# Side-chain replacements in a minibinder against a histidine phosphatase superfamily protein

The target was a histidine phosphatase superfamily protein (Branch 1) from Actinomycetes.

Target sequence: MRPMARLSRWCFLLGRCTPAVILIRHADVAGGGADPALSAAGSARALELRHVFHDAGLDSIYITRWQRTQQTAAPLAADLGVTPVQIDSAVDVITAIRARPPSSAALVVGHTNTVPDIIAGLGGPTGVTIGATEFDRLFVLLRGRLIQLHYGP

Starting binder sequence: MIKLKFYKGDDDEPAAIVLIREDGDFQDVILSDGKGSVSLRFDHKKEKEAILKKGNITIIIQKN

In silico complex, binder last:
């Protein structure tokens, strides 16, 4: 007998039960070119993300075709044993997340434009902005409420 | 429940821990560091925004 299964059905019927979504922009890049790799600072930040998210309960990680998102996610993905899923558009990420079980928790590693779009599309606040030099923003979206903080120094 | 742990350098213990959970119509956020903890219970029916601060960490909660 599994009481959690009963709770999930009631949560759906009595209110919104949506997946937990953690969102970040890719880490610091070296600059130059169309698809720059992470800088030394970015690589250090990617390693730090292993610690930050180790106990967050993540069961999926979304990245894009750009190496900066892939490299940001790679150390954490290896630690968790999760294969990141490449989805390039905000709309398709929103669709994928909405299809997951309500008990799930996903990490989105995106870009200055896609992270705010995904937040809004999943029912969070509109008008979120990420500055061009901000690589330390951390967003947690739960049932349309957005929790924002900075990670690292 | 979502637990986030923030470390300084190579320390064995987190410098700060953020716990986030839902409790019915509320979201609870607890921020702990080596000097204590602060907490916030966010009531989405009454509030559009709340802020929790401790040390150099600021957590902002917003709804649409």
């Amino acid at each position: 007998m599994r009481p959690m299964a009963r709770l999930s059905r009631w949560c759906f019927l009595l209110g919104r039960c949506t997946p937990a979504v953690i969102l970040i922009r890719h880490a610091d890049v070296a600059g130059g070119g169309a698809d720059p790799a992470l800088s030394a600072a970015g690589s250090a930040r990617a390693l730090e993300l292993r610690h930050v998210f180790h106990d967050a309960g993540l069961d999926s990680i979304y990245i894009t075709r750009w190496q900066r998102t892939q490299q940001t996610a790679a150390p954490l993905a290896a630690d968790l044993g999760v294969t990141p899923v490449q989805i390039d558009s905000a709309v398709d990420v929103i669709t994928a997340i909405r299809a997951r079980p309500p008990s799930s928790a996903a990490l989105v590693v995106g870009h200055t434009n896609t992270v705010p779009d995904i937040i809004a599309g999943l029912g969070g606040p509109t008008g979120v902005t990420i500055g061009a030099t901000e690589f330390d923003r951390l967003f947690v979206l739960l049932r349309g409420r957005l929790i924002q903080l900075h990670y690292g120094p | 429940m979502i637990k986030l742990k923030f470390y300084k350098g190579d320390d064995d213990e987190p410098a700060a821990i953020v716990l986030i959970r839902e409790d019915g119509d509320f979201q609870d956020v607890i921020l702990s560091d080596g000097k204590g903890s602060v907490s916030l219970r966010f009531d989405h029916k009454k509030e559009k925004e709340a802020i929790l601060k401790k040390g150099n960490i600021t957590i902002i909660i917003q709804k649409n």

All structures and binding outcomes described here were computed predictions, not experimental measurements.

1. Replacing binder Ile20 with Gln rendered the design far less potent in predicted binding. Ile20, on the second strand, had rested against target Val140 and Ile147, and the variant could not be placed reliably on the target. The likely trouble was a polar amide facing two aliphatic side chains that could offer it no hydrogen bond.

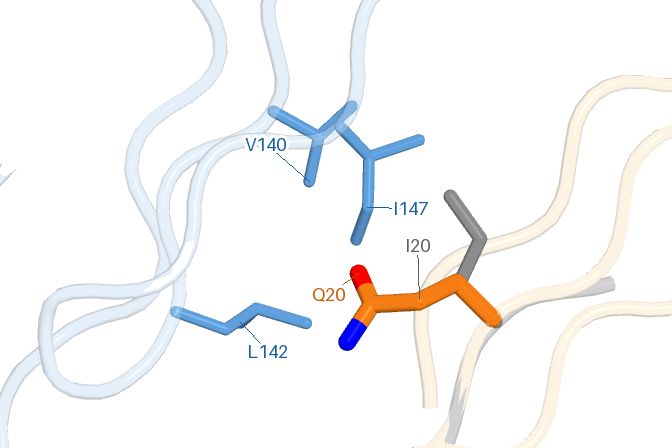
Ile20 to Gln laid onto the earlier pose, with the old side chain gray, the new one orange and target Val140, Leu142 and Ile147 blue. Only one of the repeated predictions is pictured each time, with dashes for its possible hydrogen bonds; the description keeps to bonds found in a majority of the models.

2. Scoring of Lys3 to Tyr with Leu4 to Phe placed predicted binding far below that of the starting design. On the binder's first strand, Lys3 had only grazed the target, whereas Leu4 had nestled against target Val52, Phe53 and Leu138. No dependable pose emerged. A ring at position 4 may have crowded that hydrophobic patch, but neither replacement was tried alone.

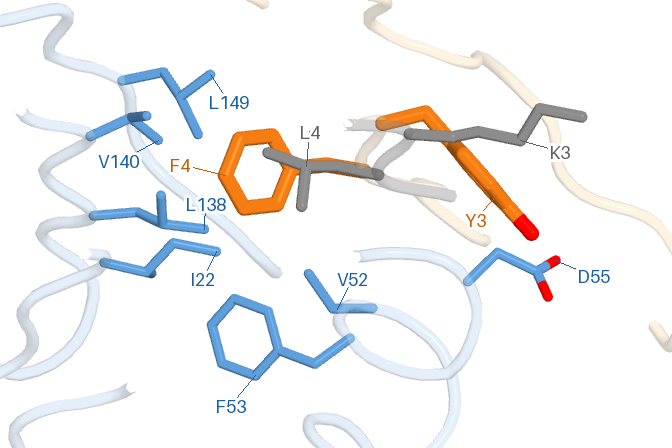
Lys3 to Tyr and Leu4 to Phe overlaid on the earlier pose, near target Val52, Phe53, Asp55 and Leu138.

3. With Lys3 to Tyr and Ile60 to Met, the binder was predicted to rank far below the starting design. Ile60, on the sixth strand, had shared a backbone hydrogen bond with target Gln148, and again the variant had no well-defined binding mode. Tyr3 was common to this variant and the previous one, which made it a suspect without clearing Met60.

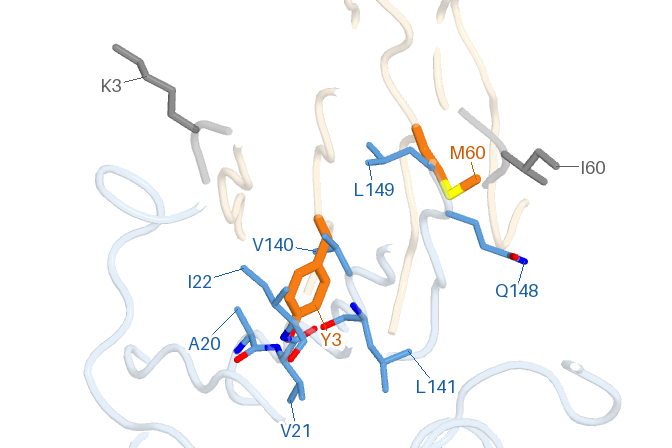
Lys3 to Tyr and Ile60 to Met on the earlier pose, with target Ala20, Ile22, Val140, Gln148 and Leu149.

4. Thr58 to His left the binder about as potent as before in the prediction. Both side chains, on the sixth strand, merely brushed target Gln148 and Leu149, which suggested a peripheral position with room for a ring. Binder Val18 lost its contact with target Leu149 at no evident cost. The starting design was retained.

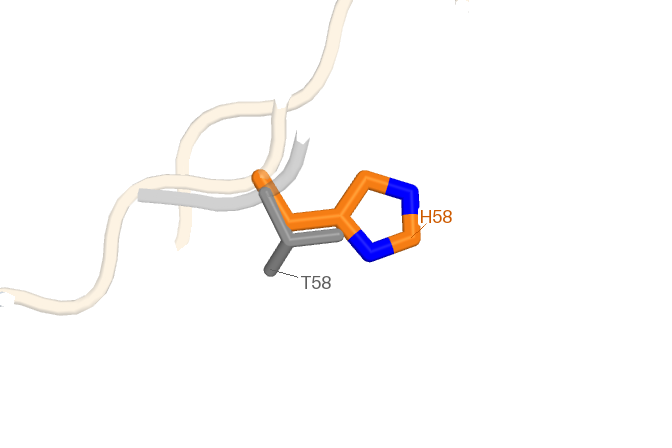
Thr58 to His, with no target residue near enough to be drawn.

5. Gln62 to Met scored below the starting design in modelled binding. Methionine preserved this sixth-strand position's packing against target Pro125 and its backbone hydrogen bond with target Leu146, but gave up the hydrogen bond to target Gln148. Since the two side chains are similar in length, the missing amide was the most plausible cause.

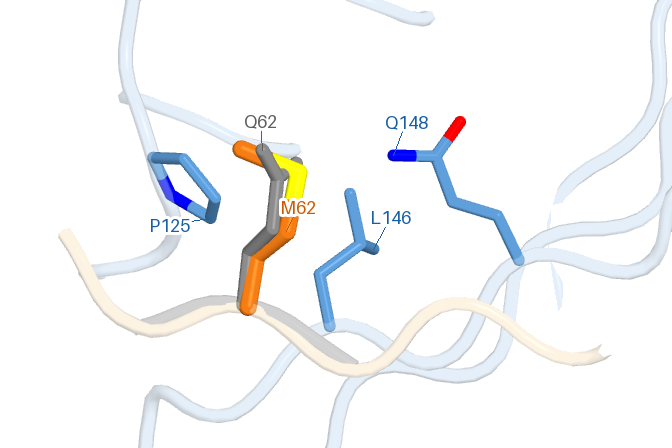
Gln62 to Met beside target Pro125, Leu146 and Gln148.

6. With Ile60 to Val, the binder was expected to rank above the starting design, and this variant became the best design so far. Both residues made the same backbone hydrogen bond with target Gln148. Both are also beta-branched and well suited to a strand, so the contacts did not explain the gain.

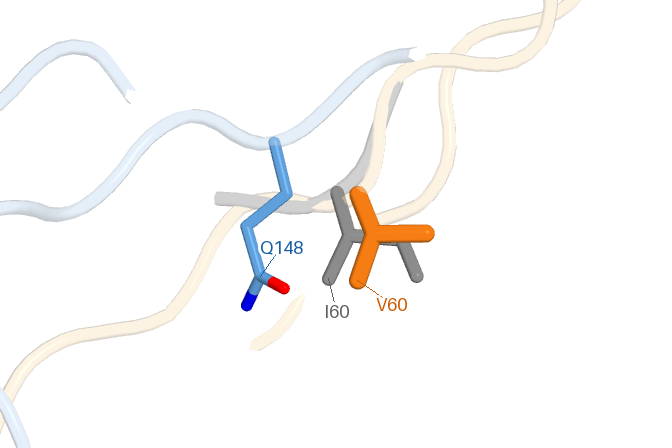
Ile60 to Val beside target Gln148.

7. His44 to Ser, together with Val60 back to Ile, made the binder more potent in the prediction, and both were carried forward. In the preceding design, the loop residue His44 had scarcely reached target Arg145, whereas the smaller serine settled against it. Position 60 kept its backbone bond. Binder Gly24 gained a backbone hydrogen bond to target Arg143, while binder Val18 and Gln62 drew away from target Leu149 and Pro125, respectively. Ser44 was now the only difference from the start, so the advantage over that design belonged to it.

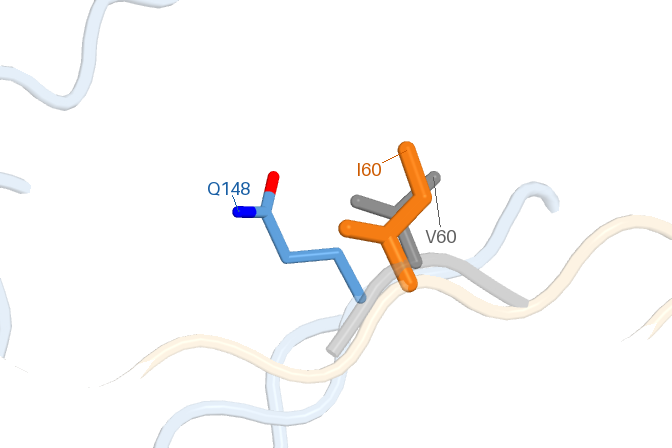
Val60 to Ile beside target Gln148.

8. Scoring of Ile60 to Ser with Lys63 to Tyr put predicted binding far below the best design so far. Ser60 kept the backbone bond with target Gln148, and Tyr63, in the terminal loop, packed against and hydrogen-bonded to target Arg145, which the lysine had only skimmed. However, binder Phe6 lost target Leu149 and binder Phe42 lost target Arg145. Serine may have loosened the strand, or tyrosine may have diverted the arginine; the two effects could not be separated.

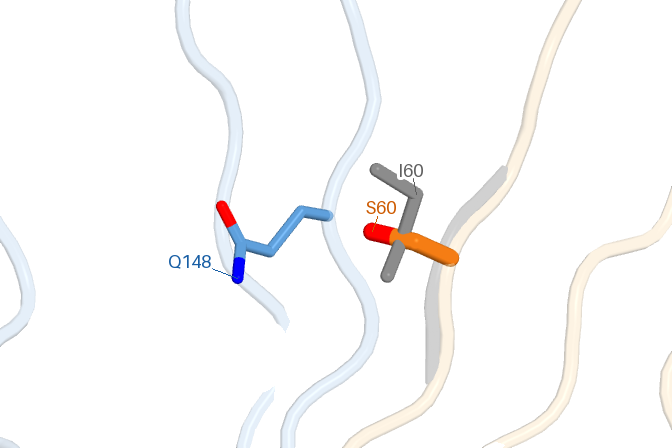
Ile60 to Ser beside target Gln148.

9. With Phe6 to Val and Tyr7 to Phe, the binder was predicted to fall far below the best design so far. Phe6, on the first strand, had lain against target Val52, Leu149 and Tyr151, and the adjoining loop residue Tyr7 against target His51. The variant found no convincing pose. Removing a ring from a hydrophobic cluster seemed more disruptive than removing a hydroxyl, though neither change was isolated.

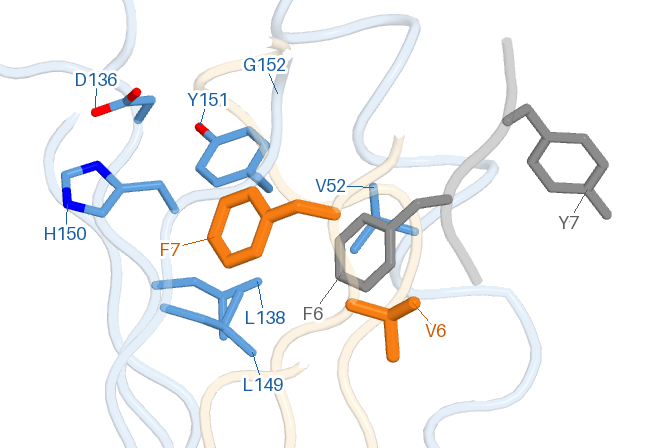
Phe6 to Val and Tyr7 to Phe on the earlier pose, near target Val52, Leu138, Leu149 and Tyr151.

10. Gln62 to Val rendered the binder less potent in modelled binding. Valine held the backbone bond with target Leu146 and touched target Pro125, and binder Glu22 gained a salt bridge with target Arg145. Yet, as with methionine, the hydrogen bond to target Gln148 disappeared. Two differently shaped nonpolar residues thus pointed to the value of the glutamine amide.

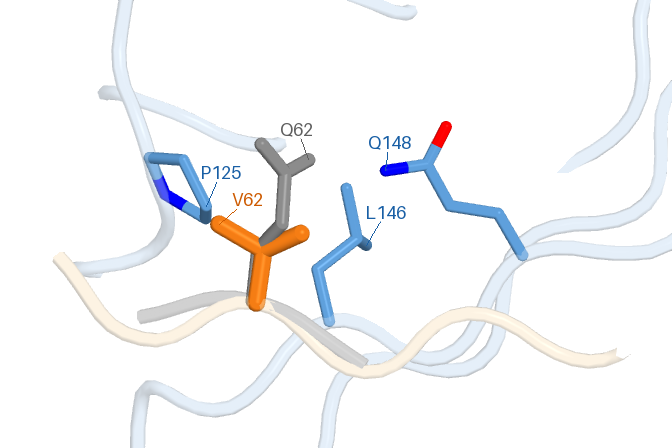
Gln62 to Val with target Pro125, Leu146 and Gln148.

11. Ile59 to Asn scored far below the best design so far in predicted binding. From the sixth strand, Ile59 had leaned on target Leu149, and with asparagine the binder's placement became uncertain. Asparagine is polar and a poor strand former, so it may have both removed a hydrophobic contact and unsettled the neighboring backbone pairing with the target.

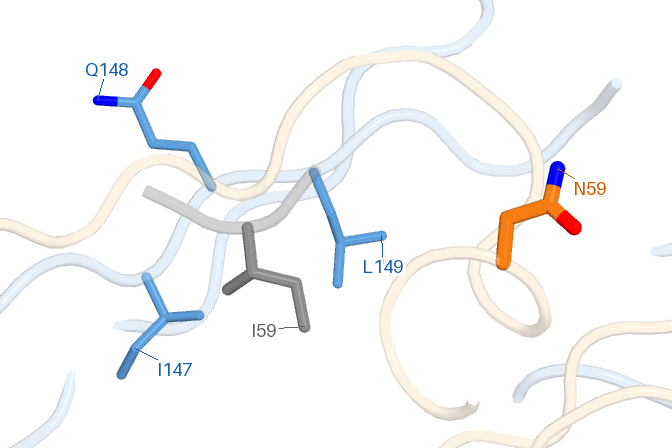
Ile59 to Asn overlaid on the earlier pose, with target Ile147, Gln148 and Leu149.

12. With Gln27 to Leu, the binder was predicted to rank far above the best design so far, and the replacement was kept. On the third strand, glutamine had packed only against target Arg145, whereas leucine also reached target Leu142 and Ile147. Covering those nonpolar side chains probably drove the gain. Elsewhere, binder Glu22 added a salt bridge with target Arg145, and binder Asn64 a hydrogen bond to the backbone of target Gly124. Some contacts with target Arg143 were lost, as was the packing of binder Ile61 against target Ile147.

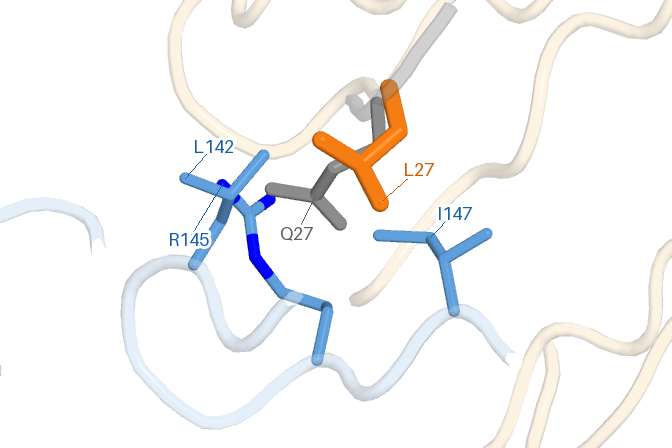
Gln27 to Leu among target Leu142, Arg145 and Ile147.

13. Glu22 to Gln made the binder neither clearly more nor less potent in the prediction, and was not adopted. This second-strand position stayed against target Leu142, but its salt bridges with target Arg143 and Arg145 gave way to a hydrogen bond with the latter. The charge therefore appeared dispensable when a polar side chain of similar shape remained.

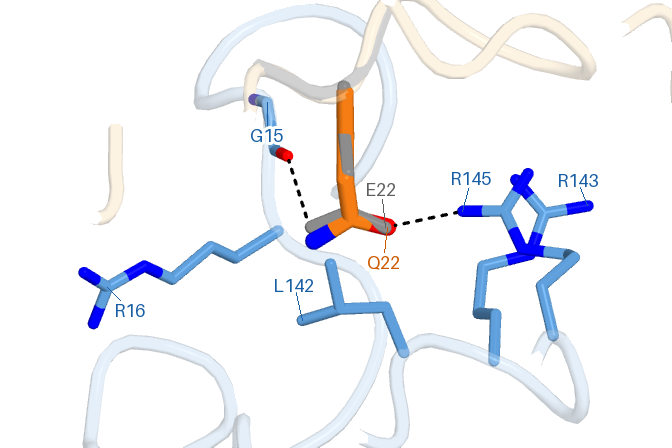
Glu22 to Gln with target Arg16, Leu142, Arg143 and Arg145.

14. Scoring of Leu27 to Phe placed expected binding below the best design so far. The ring still met target Arg145 and Ile147 but missed Leu142, and binder Phe42 and Ser44 both stopped packing against that arginine. Hydrophobicity alone was evidently not enough here, and branched leucine probably fitted the site better than a larger, flat ring.

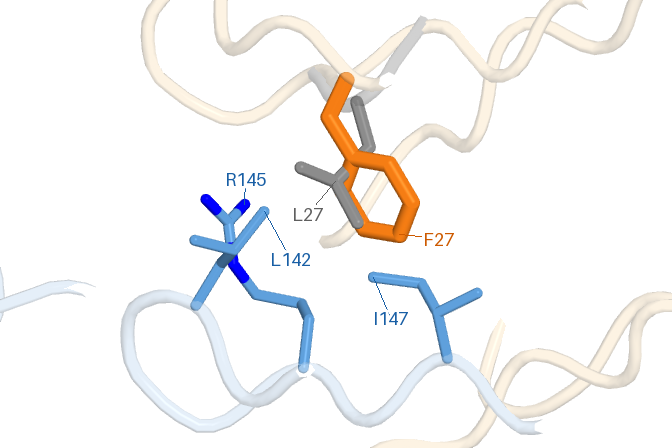
Leu27 to Phe among target Leu142, Arg145 and Ile147.

15. With Glu22 to Pro and Phe26 to Val, the binder was expected to rank below the best design so far. Proline gave up the packing against target Leu142 and the salt bridges, while position 26, on the third strand, remained marginal to the interface. The backbones of binder Gly24 and Asp25 picked up target Arg145, but binder Ser44 lost its hydrogen bond to it. The direct losses pointed to proline, although a contribution from valine could not be excluded.

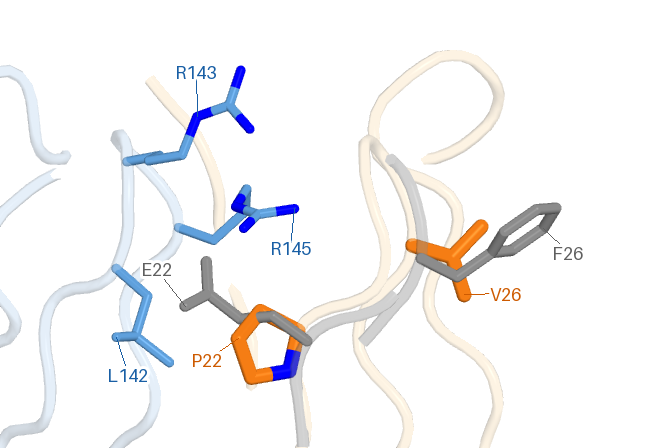
Glu22 to Pro and Phe26 to Val with target Leu142, Arg143 and Arg145.

16. Asn64 to Asp left predicted potency essentially unchanged, and asparagine was retained. The binder's last residue traded a hydrogen bond to the backbone of target Gly124 for one to the backbone of Thr126, and lay against target Pro125. The chain end seemed able to take comparable holds on this target loop with or without a side-chain charge.

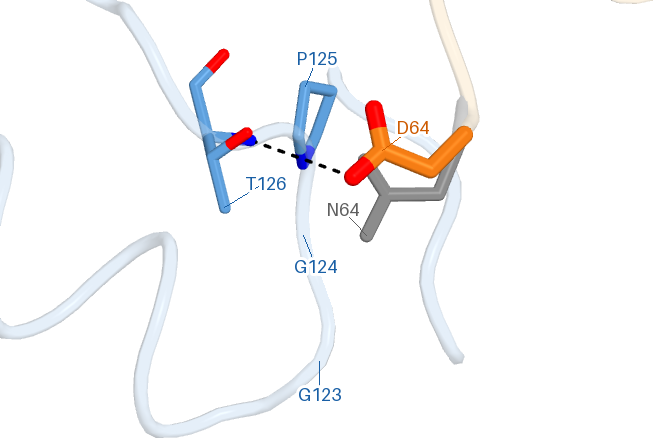
Asn64 to Asp alongside target Gly123, Gly124, Pro125 and Thr126.

17. Ser44 to Met scored below the best design so far in computed binding. Methionine packed against target Arg143 and Arg145, with a backbone hydrogen bond to the latter in place of serine's side-chain bond. Binder Glu22 gained packing on target Arg143 but lost Leu142 and the Arg145 salt bridge, and binder Asn64 released target Gly124. Although other contacts returned, the result suggested, as histidine had, that a larger residue suited this loop less well.

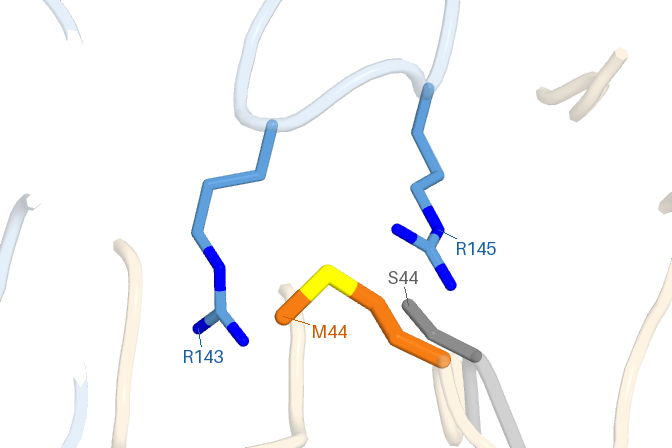
Ser44 to Met with target Arg143 and Arg145.

The best design overall was variant 12, which carried Gln27 to Leu and His44 to Ser. It had a confidently modelled interface and was predicted to bind far better than the start.

Final binder sequence: MIKLKFYKGDDDEPAAIVLIREDGDFLDVILSDGKGSVSLRFDSKKEKEAILKKGNITIIIQKN

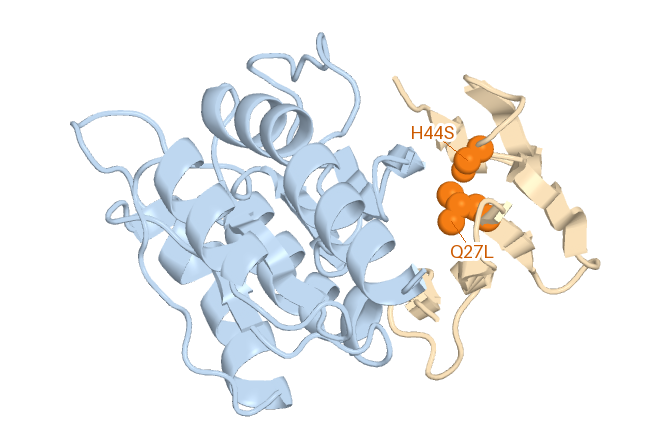
The whole final complex, with the target pale blue, the binder pale orange and the changed side chains, Leu27 and Ser44, as orange spheres.

Taken together, the predictions favored a binder that covered the target's hydrophobic surface with well-fitted nonpolar side chains. Binder Ile20 lay on target Val140 and Ile147, binder Ile59 on target Leu149, and binder Leu27 across target Leu142, Arg145 and Ile147. Binder Leu4 and Phe6 extended this cover toward target Val52 and Phe53, although they were changed only in paired replacements.

Around that core, the predictions favored backbone pairing from binder positions 60 and 62 to target Gln148 and Leu146, with beta-branched isoleucine or valine at 60 and a hydrogen-bonding glutamine at 62. Beside target Arg145, they preferred a small serine at binder position 44 and accepted either glutamate or glutamine at 22. Binder positions 58 and 64 each tolerated the one replacement tried.

In the binder, the predictions disfavored polar amides at 20, 27 and 59, an aromatic ring at 27, nonpolar residues at 62 and bulk at 44. Tyrosine at 3 or 63, serine or methionine at 60 and proline at 22 also warranted caution, though each appeared only alongside another replacement.